The target is a nuclease from Alphaproteobacteria. The site considered here lies mainly along one of its helices, with neighbouring segments on either side, and the binder is a helical miniprotein of 87 residues.

Target sequence: MNLALALLAALSLTVTDGDTVRLGDERIRLIGVDTPEVRRPKCKAEKMLGDRATIYVKARLATAKDVQINRDGVDRYGRTLAHVVLDGEDLGKALIDAGLGMEYYGGRRGWKWC

Starting binder: DDEDDDDDDFEDALEELDSLLDEVNDGGPAFLSNSKNRKKLKKIIKKFRSAARSASSSDSDDDDVSYDDSKFARDLIRILESLLARL

Backbone model:
Amino acid sequence: MNLALALLAALSLTVTDGDTVRLGDERIRLIGVDTPEVRRPKCKAEKMLGDRATIYVKARLATAKDVQINRDGVDRYGRTLAHVVLDGEDLGKALIDAGLGMEYYGGRRGWKWC
Amino acid sequence: DDEDDDDDDFEDALEELDSLLDEVNDGGPAFLSNSKNRKKLKKIIKKFRSAARSASSSDSDDDDVSYDDSKFARDLIRILESLLARL
């Protein structure tokens, strides 16, 4: 009983794109990663990679046994800045290791998705 | 098989996976305890295995960030097989 409810609570996160998830009305921006844009992509390749990052995050959330959200601030747009840790692994790092994101802590981006 | 599907197998598998993951989110563990739904997931994994062999030739000499479609498919297969093992 409680295990099924805990798993459903962990799966209550919905995915907006690769570096942004939602918990109800809370928009959560992953700290340390930038993923390709899905809403205003610069090219088809960026859209494709952004869609793949989104599906990757959905798949990781579906298999996670333990989900921790370590909140650390709010950005100027009202998004919660957080690390989302799945079974001890930071989701932002997992995205980078999968080739679906770049390490990013703000400032100028030195990469292109196109 | 159909003449129009070989080039779209990877995209088709991604679309099917996206839909299935939404159902897992809605239904929780009980969704995959149904043998029909487990078979659907296994079929998607098979499509990813096939696409991974084909996608390994899809490299690019462009200046953009290099992305390996076969690595993506292999990563997804590993994740999805872990999901099956839970049930």

Every structure and binding effect below is a computed prediction, with no experimental measurement behind it.

At the start, binder helix 1 lies against target I55, K58 and A59, while helix 4 runs past target R52, Y56 and T63. Residues are the binder's unless labelled as the target's. Each mutant is built from and compared with the baseline, the best design so far.

Q: What happens with V24F and N25H in helix 1?

A: Predicted binding is about the same, so the starting design remains the baseline. V24 only grazes target L11 and A62, whereas the larger phenylalanine rests on both. H25 keeps the asparagine's hydrogen bond to the backbone of target L11 and adds one to target L13. Elsewhere, Y67 loses contact with target R52, which may offset these additions.

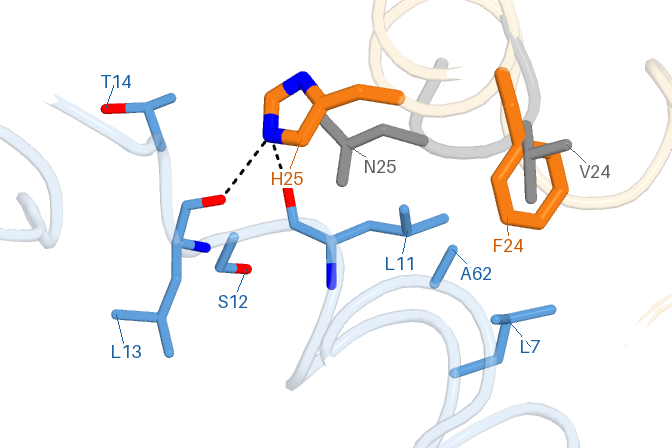
V24F and N25H, with old side chains in gray, new ones in orange, and target residues including L11, L13 and A62 in blue. Each close-up shows one of several predicted models, with close polar atoms joined by dashes; the text goes by what most predictions agree on, which may be fewer bonds.

Q: How does the binder fare with L17F and L21A in helix 1?

A: It comes out far behind in the prediction, and both edits are dropped. F17 keeps the leucine's contact with target I55 and reaches target A59, but the small A21 loses target A59 and touches only target K58. N25 also lets go of target L11. The two leucines may fit this surface better than a large and a small residue, though neither edit is tested alone.

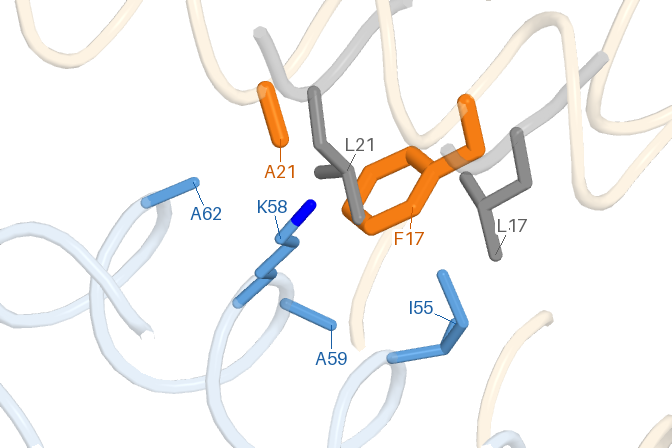
L17F and L21A beside target I55, K58, A59 and A62.

Q: What follows from L21F, D64E and I79V?

A: Predicted binding is weaker, and the baseline stays. In helix 4, I79 spans target Y56, A59, R60 and T63, while the shorter valine reaches only the middle two. F21 adds target A62 to the leucine's contacts, and E64 loses a faint touch on target C114. Reduced packing at position 79 is a plausible cause, but the other edits could contribute.

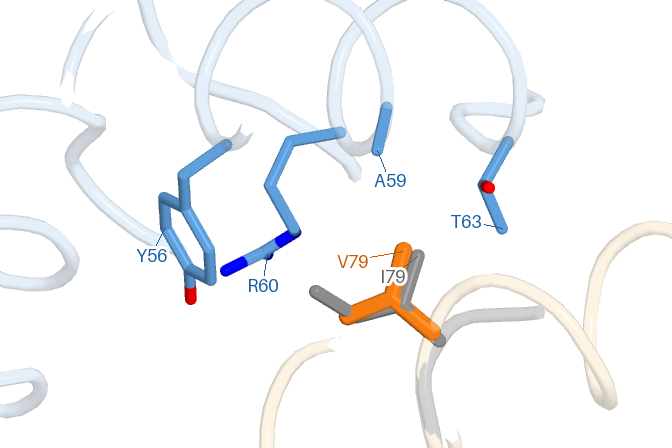
I79V with target Y56, A59, R60 and T63.

Q: What do Y67Q and F72Y do in helix 4?

A: The prediction is essentially unchanged, and neither is kept. Y67 lies against target L49, R52, G99 and L100, but glutamine finds no lasting partner. Y72 retains the phenylalanine's packing on target R52 and L100 and, now carrying a hydroxyl, hydrogen-bonds to that arginine's backbone. F10 and N25 lose their contacts, so gains and losses may cancel.

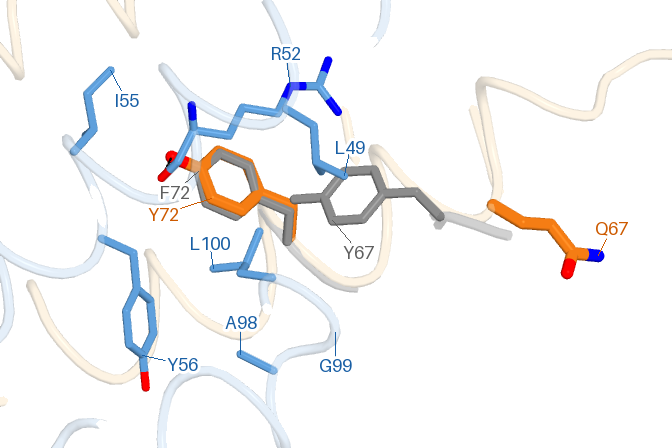
Y67Q and F72Y near target L49, R52, G99 and L100.

Q: What is the result of F10L, L17F, Y67L and F72D?

A: Predicted binding is far weaker, and the set is discarded. No reliable bound arrangement emerges, so the new contacts are unknown. In the baseline, F10, Y67 and F72 all lean on target R52, and L17 on target I55. Aromatic rings pack well against arginine, and removing all three probably undermines that patch.

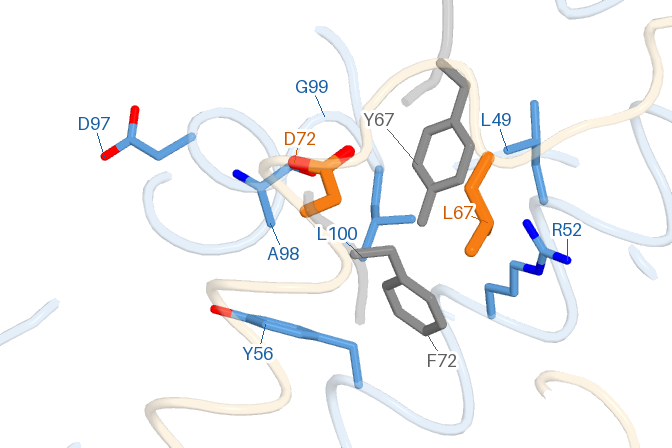
Y67L and F72D laid onto the baseline's pose, near target R52, Y56 and L100.

Q: How do D64E and R86Y in helix 4 compare with the baseline?

A: They come out level in the prediction and are not adopted. R86 hydrogen-bonds to the backbone of target A62 and T63 and touches target L7 and K65. Tyrosine keeps only the last contact, and E64 has no stable partner. F10 and P29 lose contacts too, and it is unclear why all this costs so little.

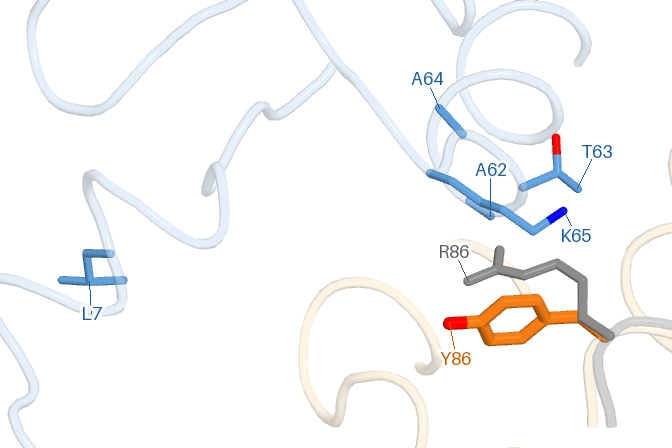
R86Y beside target L7, A62, T63 and K65.

Q: What about D64E, F72Y and R86Q together?

A: Predicted binding is stronger, and all three enter the baseline. Y72 again adds a hydrogen bond to the backbone of target R52 while preserving the ring's packing. Q86 holds target T63 and K65 but gives up the arginine's other partners, and E64 stays unengaged. N25 shifts from target L11 to target K58 and A62. The tyrosine may help here because Y67 is retained, unlike in the earlier F72Y mutant, but its share is not isolated.

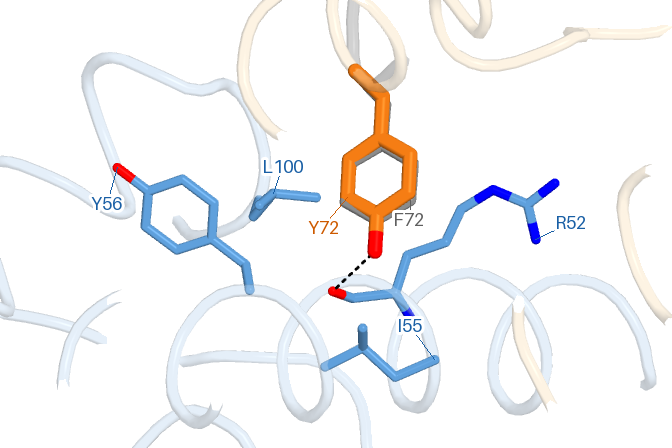
F72Y with target R52, I55, Y56 and L100.

Q: Where do N25R, I79M, L80A and L83I leave the design?

A: Predicted binding hardly moves, so the baseline stands. R25 trades target K58 and A62 for target L11, L13 and T14. M79 and I83 cover the same residues as their predecessors, suggesting that these positions accept other sizeable hydrophobic side chains. A80 loses a marginal contact with target A59, and Q86 leaves target K65.

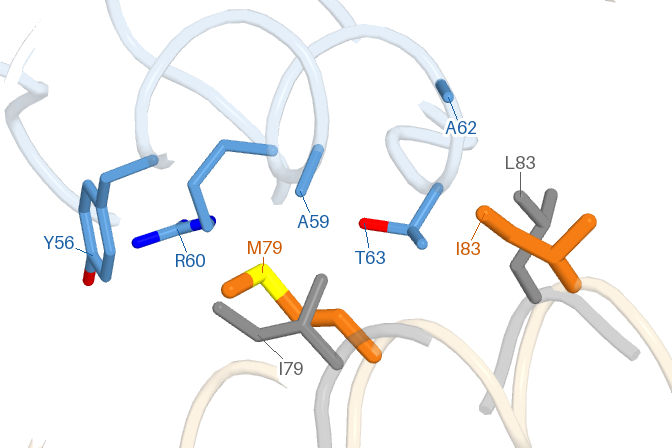
I79M and L83I alongside target Y56, A59, R60, A62 and T63.

Q: What comes of V24F, N25H and D68R?

A: The prediction is a tie, and none is carried forward. F24 settles on target L11 and A62, where valine only brushed the latter, and H25 bonds to the backbone of target L11 and L13. Unlike the unengaged aspartate, R68 reaches target L49 and the backbone of target G99. Extra contacts at the rim evidently need not improve the prediction.

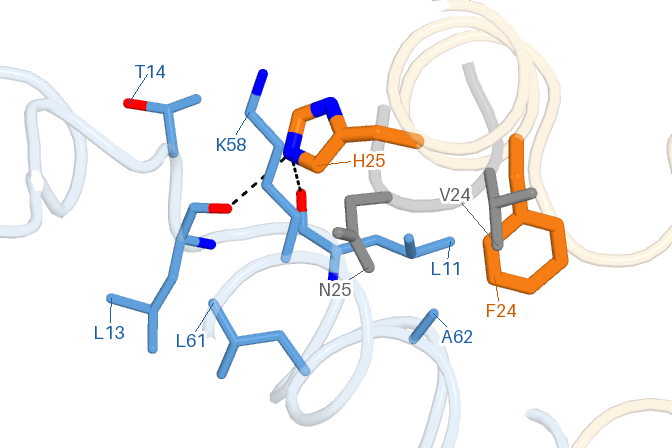
V24F and N25H near target L11, L13, K58 and A62.

Q: How does helix 4 respond to V65E, D68R, D69Q and L76M?

A: This mutant comes out ahead in the prediction and becomes the baseline. L76 touches only target Y56, whereas the longer, flexible methionine also reaches target I55 and A59. E65 forms a salt bridge to target R52 where valine had no partner, while positions 69 and 11 lose their bridges to that arginine. R68 meets target L49, and N25 moves to the backbone of target L13. Fuller hydrophobic packing and a relocated charge pair may both contribute.

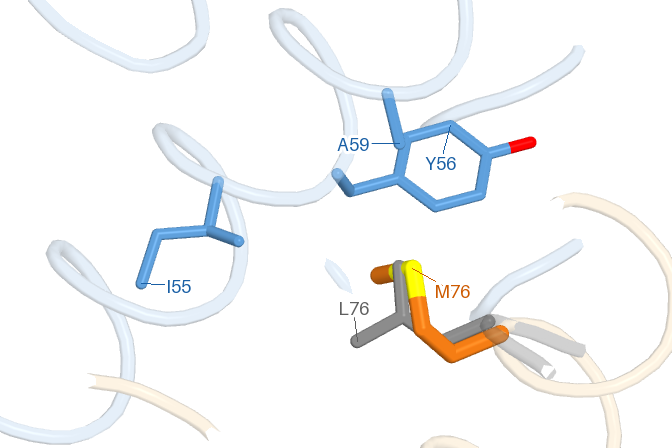
L76M with target I55, Y56 and A59.

Q: What is the effect of N25D, E65L and L80V?

A: Predicted binding is weaker, so the edits are set aside. Leucine cannot maintain the E65 salt bridge to target R52, although E11 regains one. D25 loses the hydrogen bond to the backbone of target L13, perhaps because aspartate lacks asparagine's side-chain donor. V80 no longer grazes target A59, and M76 loses it as well. Any of these losses could matter.

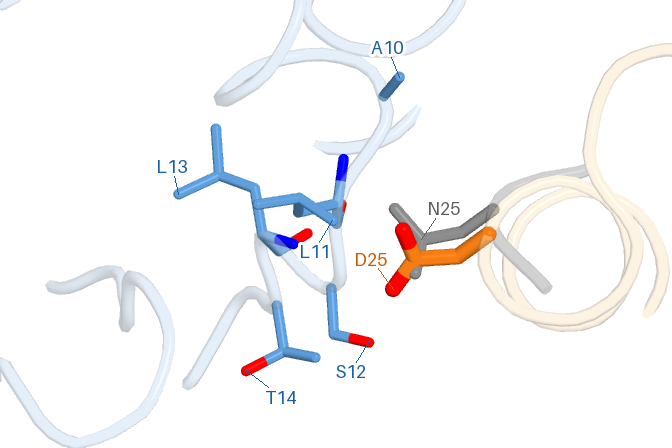
N25D beside target L11, L13 and T14.

Q: What happens with L14P, L17Y and M76G?

A: The mutant falls far behind in the prediction and is not kept. It cannot be placed on the target with confidence. All three original residues rest on target I55, and M76 also covers target Y56 and A59. Proline and glycine tend to destabilize helices, so both the fold and the hydrophobic contact may suffer.

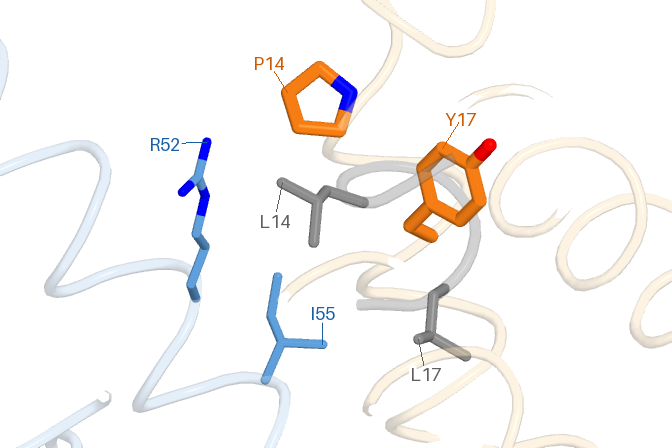
L14P and L17Y superimposed on the baseline's pose, with target R52 and I55.

Q: What do K43D and A52I do in helix 3?

A: Predicted binding is stronger, and both join the baseline. Neither position has a lasting contact with the target before or after, so contacts do not explain the gain. An indirect effect on the binder's own packing or charge is possible.

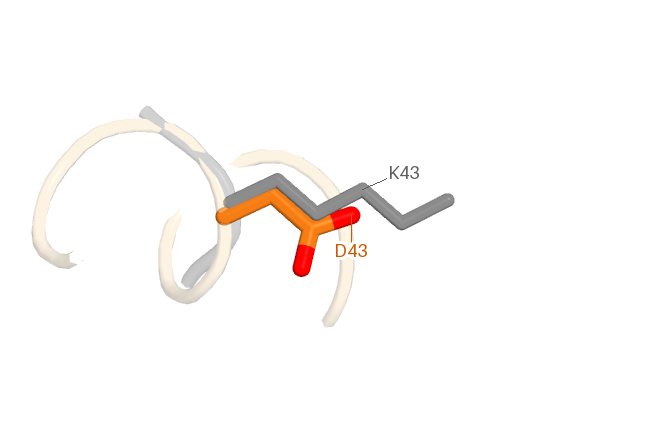
K43D, with no target residue near enough to be drawn.

Q: How do D4E, N25H and D62K fare?

A: They leave predicted binding about where it was and are not retained. Positions 4 and 62 lie in loops and engage the target in neither form. Histidine reproduces the bonds that N25 now makes to the backbone of target L11 and L13, consistent with one donor standing in for another.

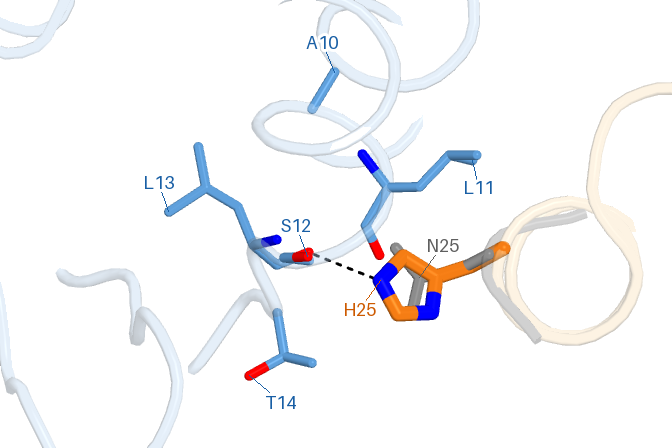
N25H next to target L11, S12 and L13.

Q: What follows from S54M in helix 3 and A73S in helix 4?

A: The prediction shows no real change, and the baseline holds. Neither the old nor the new side chains keep up any contact with the target, so their altered size and polarity seem to matter little.

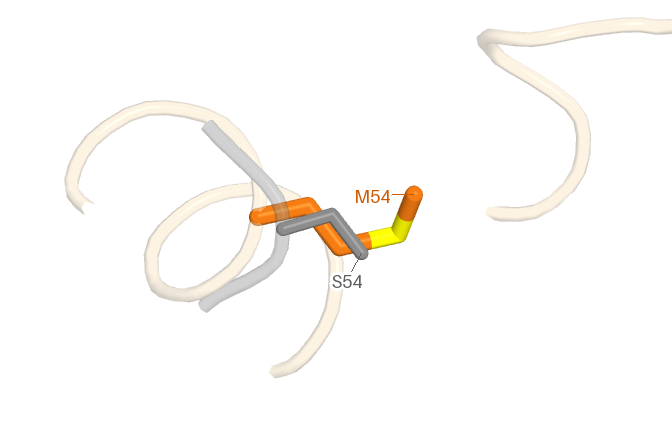
S54M, with no target residue within drawing range.

Q: What about N25H with D26E in helix 1?

A: Predicted binding is similar, and the pair is left out. H25 preserves both backbone hydrogen bonds and adds packing against target L11. Position 26 keeps its negative charge and still has no regular partner, despite the longer side chain.

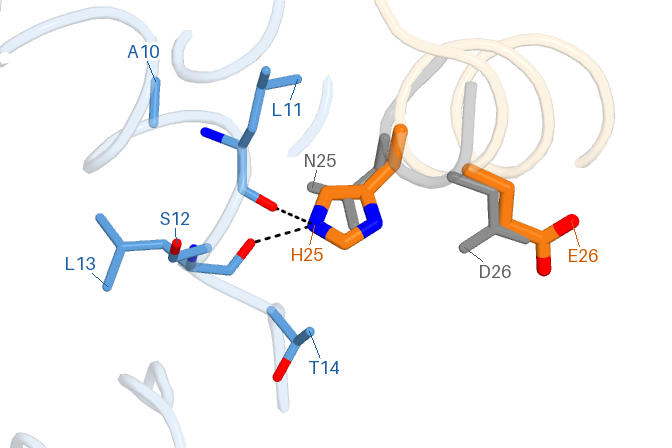
N25H and D26E near target L11, L13 and T14.

Q: What results from D18W, N25S, K71V and Y72E?

A: Predicted binding is much weaker, and the baseline is unchanged. No dependable complex is modelled, so only the old contacts offer clues. Tryptophan cannot replace the D18 salt bridge to target K58, and glutamate lacks the Y72 ring that lies on target R52 and L100. The N25 backbone bonds and the K71 contact with target A98 may also be lost.

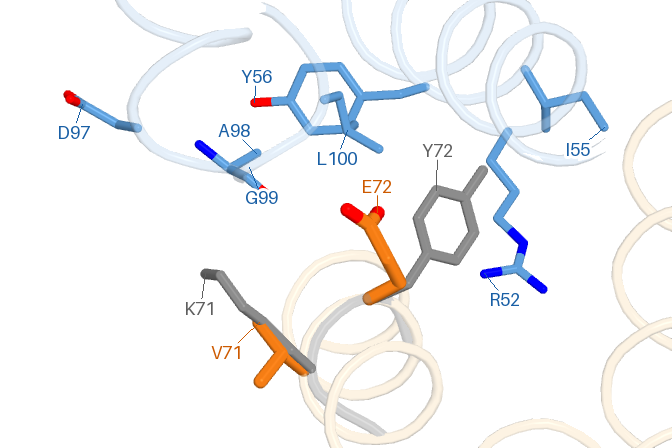
Y72E and K71V laid onto the baseline's pose, near target R52, A98 and L100.

Q: How does the design do with E65D, R68Q, K71Q and L80F in helix 4?

A: It comes out behind in the prediction, and the edits are dropped. D65 keeps the salt bridge to target R52, and Q68 turns a faint contact with that arginine into a hydrogen bond. Q71 exchanges target A98 for the backbone of target D97. F80 presses on target A59 and T63, where leucine scarcely reached the former. However, M76 loses target I55, and I79 shifts from target Y56 and A59 toward target T63. The bulky ring may displace central packing that is worth more than the new contacts.

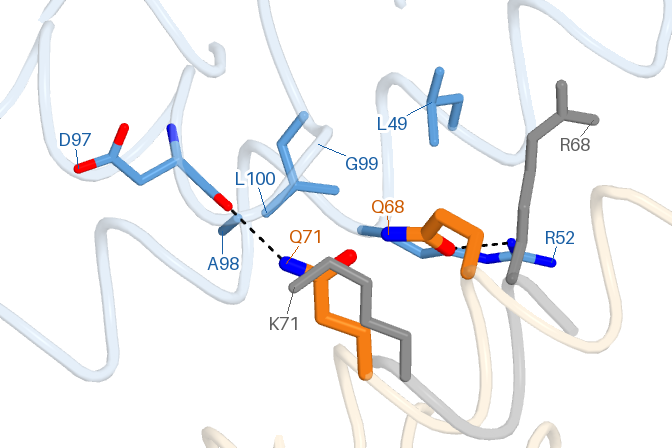
R68Q and K71Q with target L49, R52, D97 and A98.

The best design overall is the baseline reached with K43D and A52I, which also carries D64E, V65E, D68R, D69Q, F72Y, L76M and R86Q. Its predicted binding is far stronger than the starting design's, and its interface is modelled with confidence.

Final binder: DDEDDDDDDFEDALEELDSLLDEVNDGGPAFLSNSKNRKKLKDIIKKFRSAIRSASSSDSDDDEESYRQSKYARDMIRILESLLAQL

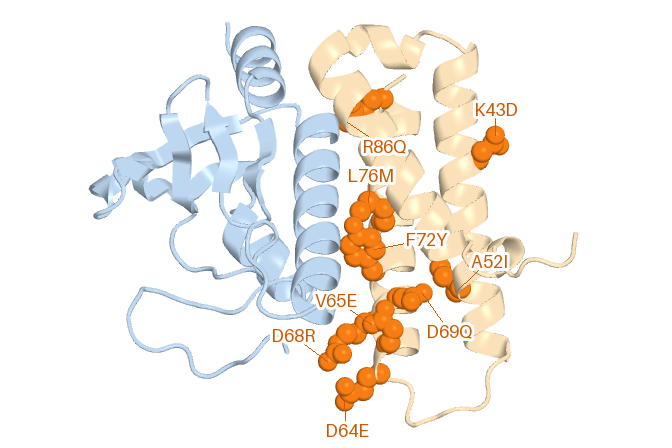
The whole final complex, with the target in pale blue, the binder in pale orange and side chains that differ from the start as orange spheres.

Against this target, the predictions favor a hydrophobic centre over target I55, Y56 and A59, supplied by leucines at 14, 17 and 21, methionine at 76, and isoleucine or perhaps methionine at 79. They favor aromatic rings at 10 and 72 against target R52, with tyrosine at 72 adding a backbone hydrogen bond. Acidic residues complement the site's positive charges: D18 and D22 pair with target K58, and E65 with target R52. At the edges, asparagine, histidine or arginine at 25 can bond to the target backbone, leucine or isoleucine at 83 covers target A62, and Q86 holds the backbone of target T63.

Since the edits come in groups, the cautions are inferences. The predictions disfavor sets that shrink 21, 76 or 79, put aromatic rings at 17, 18 or 80, place an acid at 25 or 72, or introduce proline or glycine into the contacting helices. New contacts at the rim appear to be a poor trade for packing at the centre.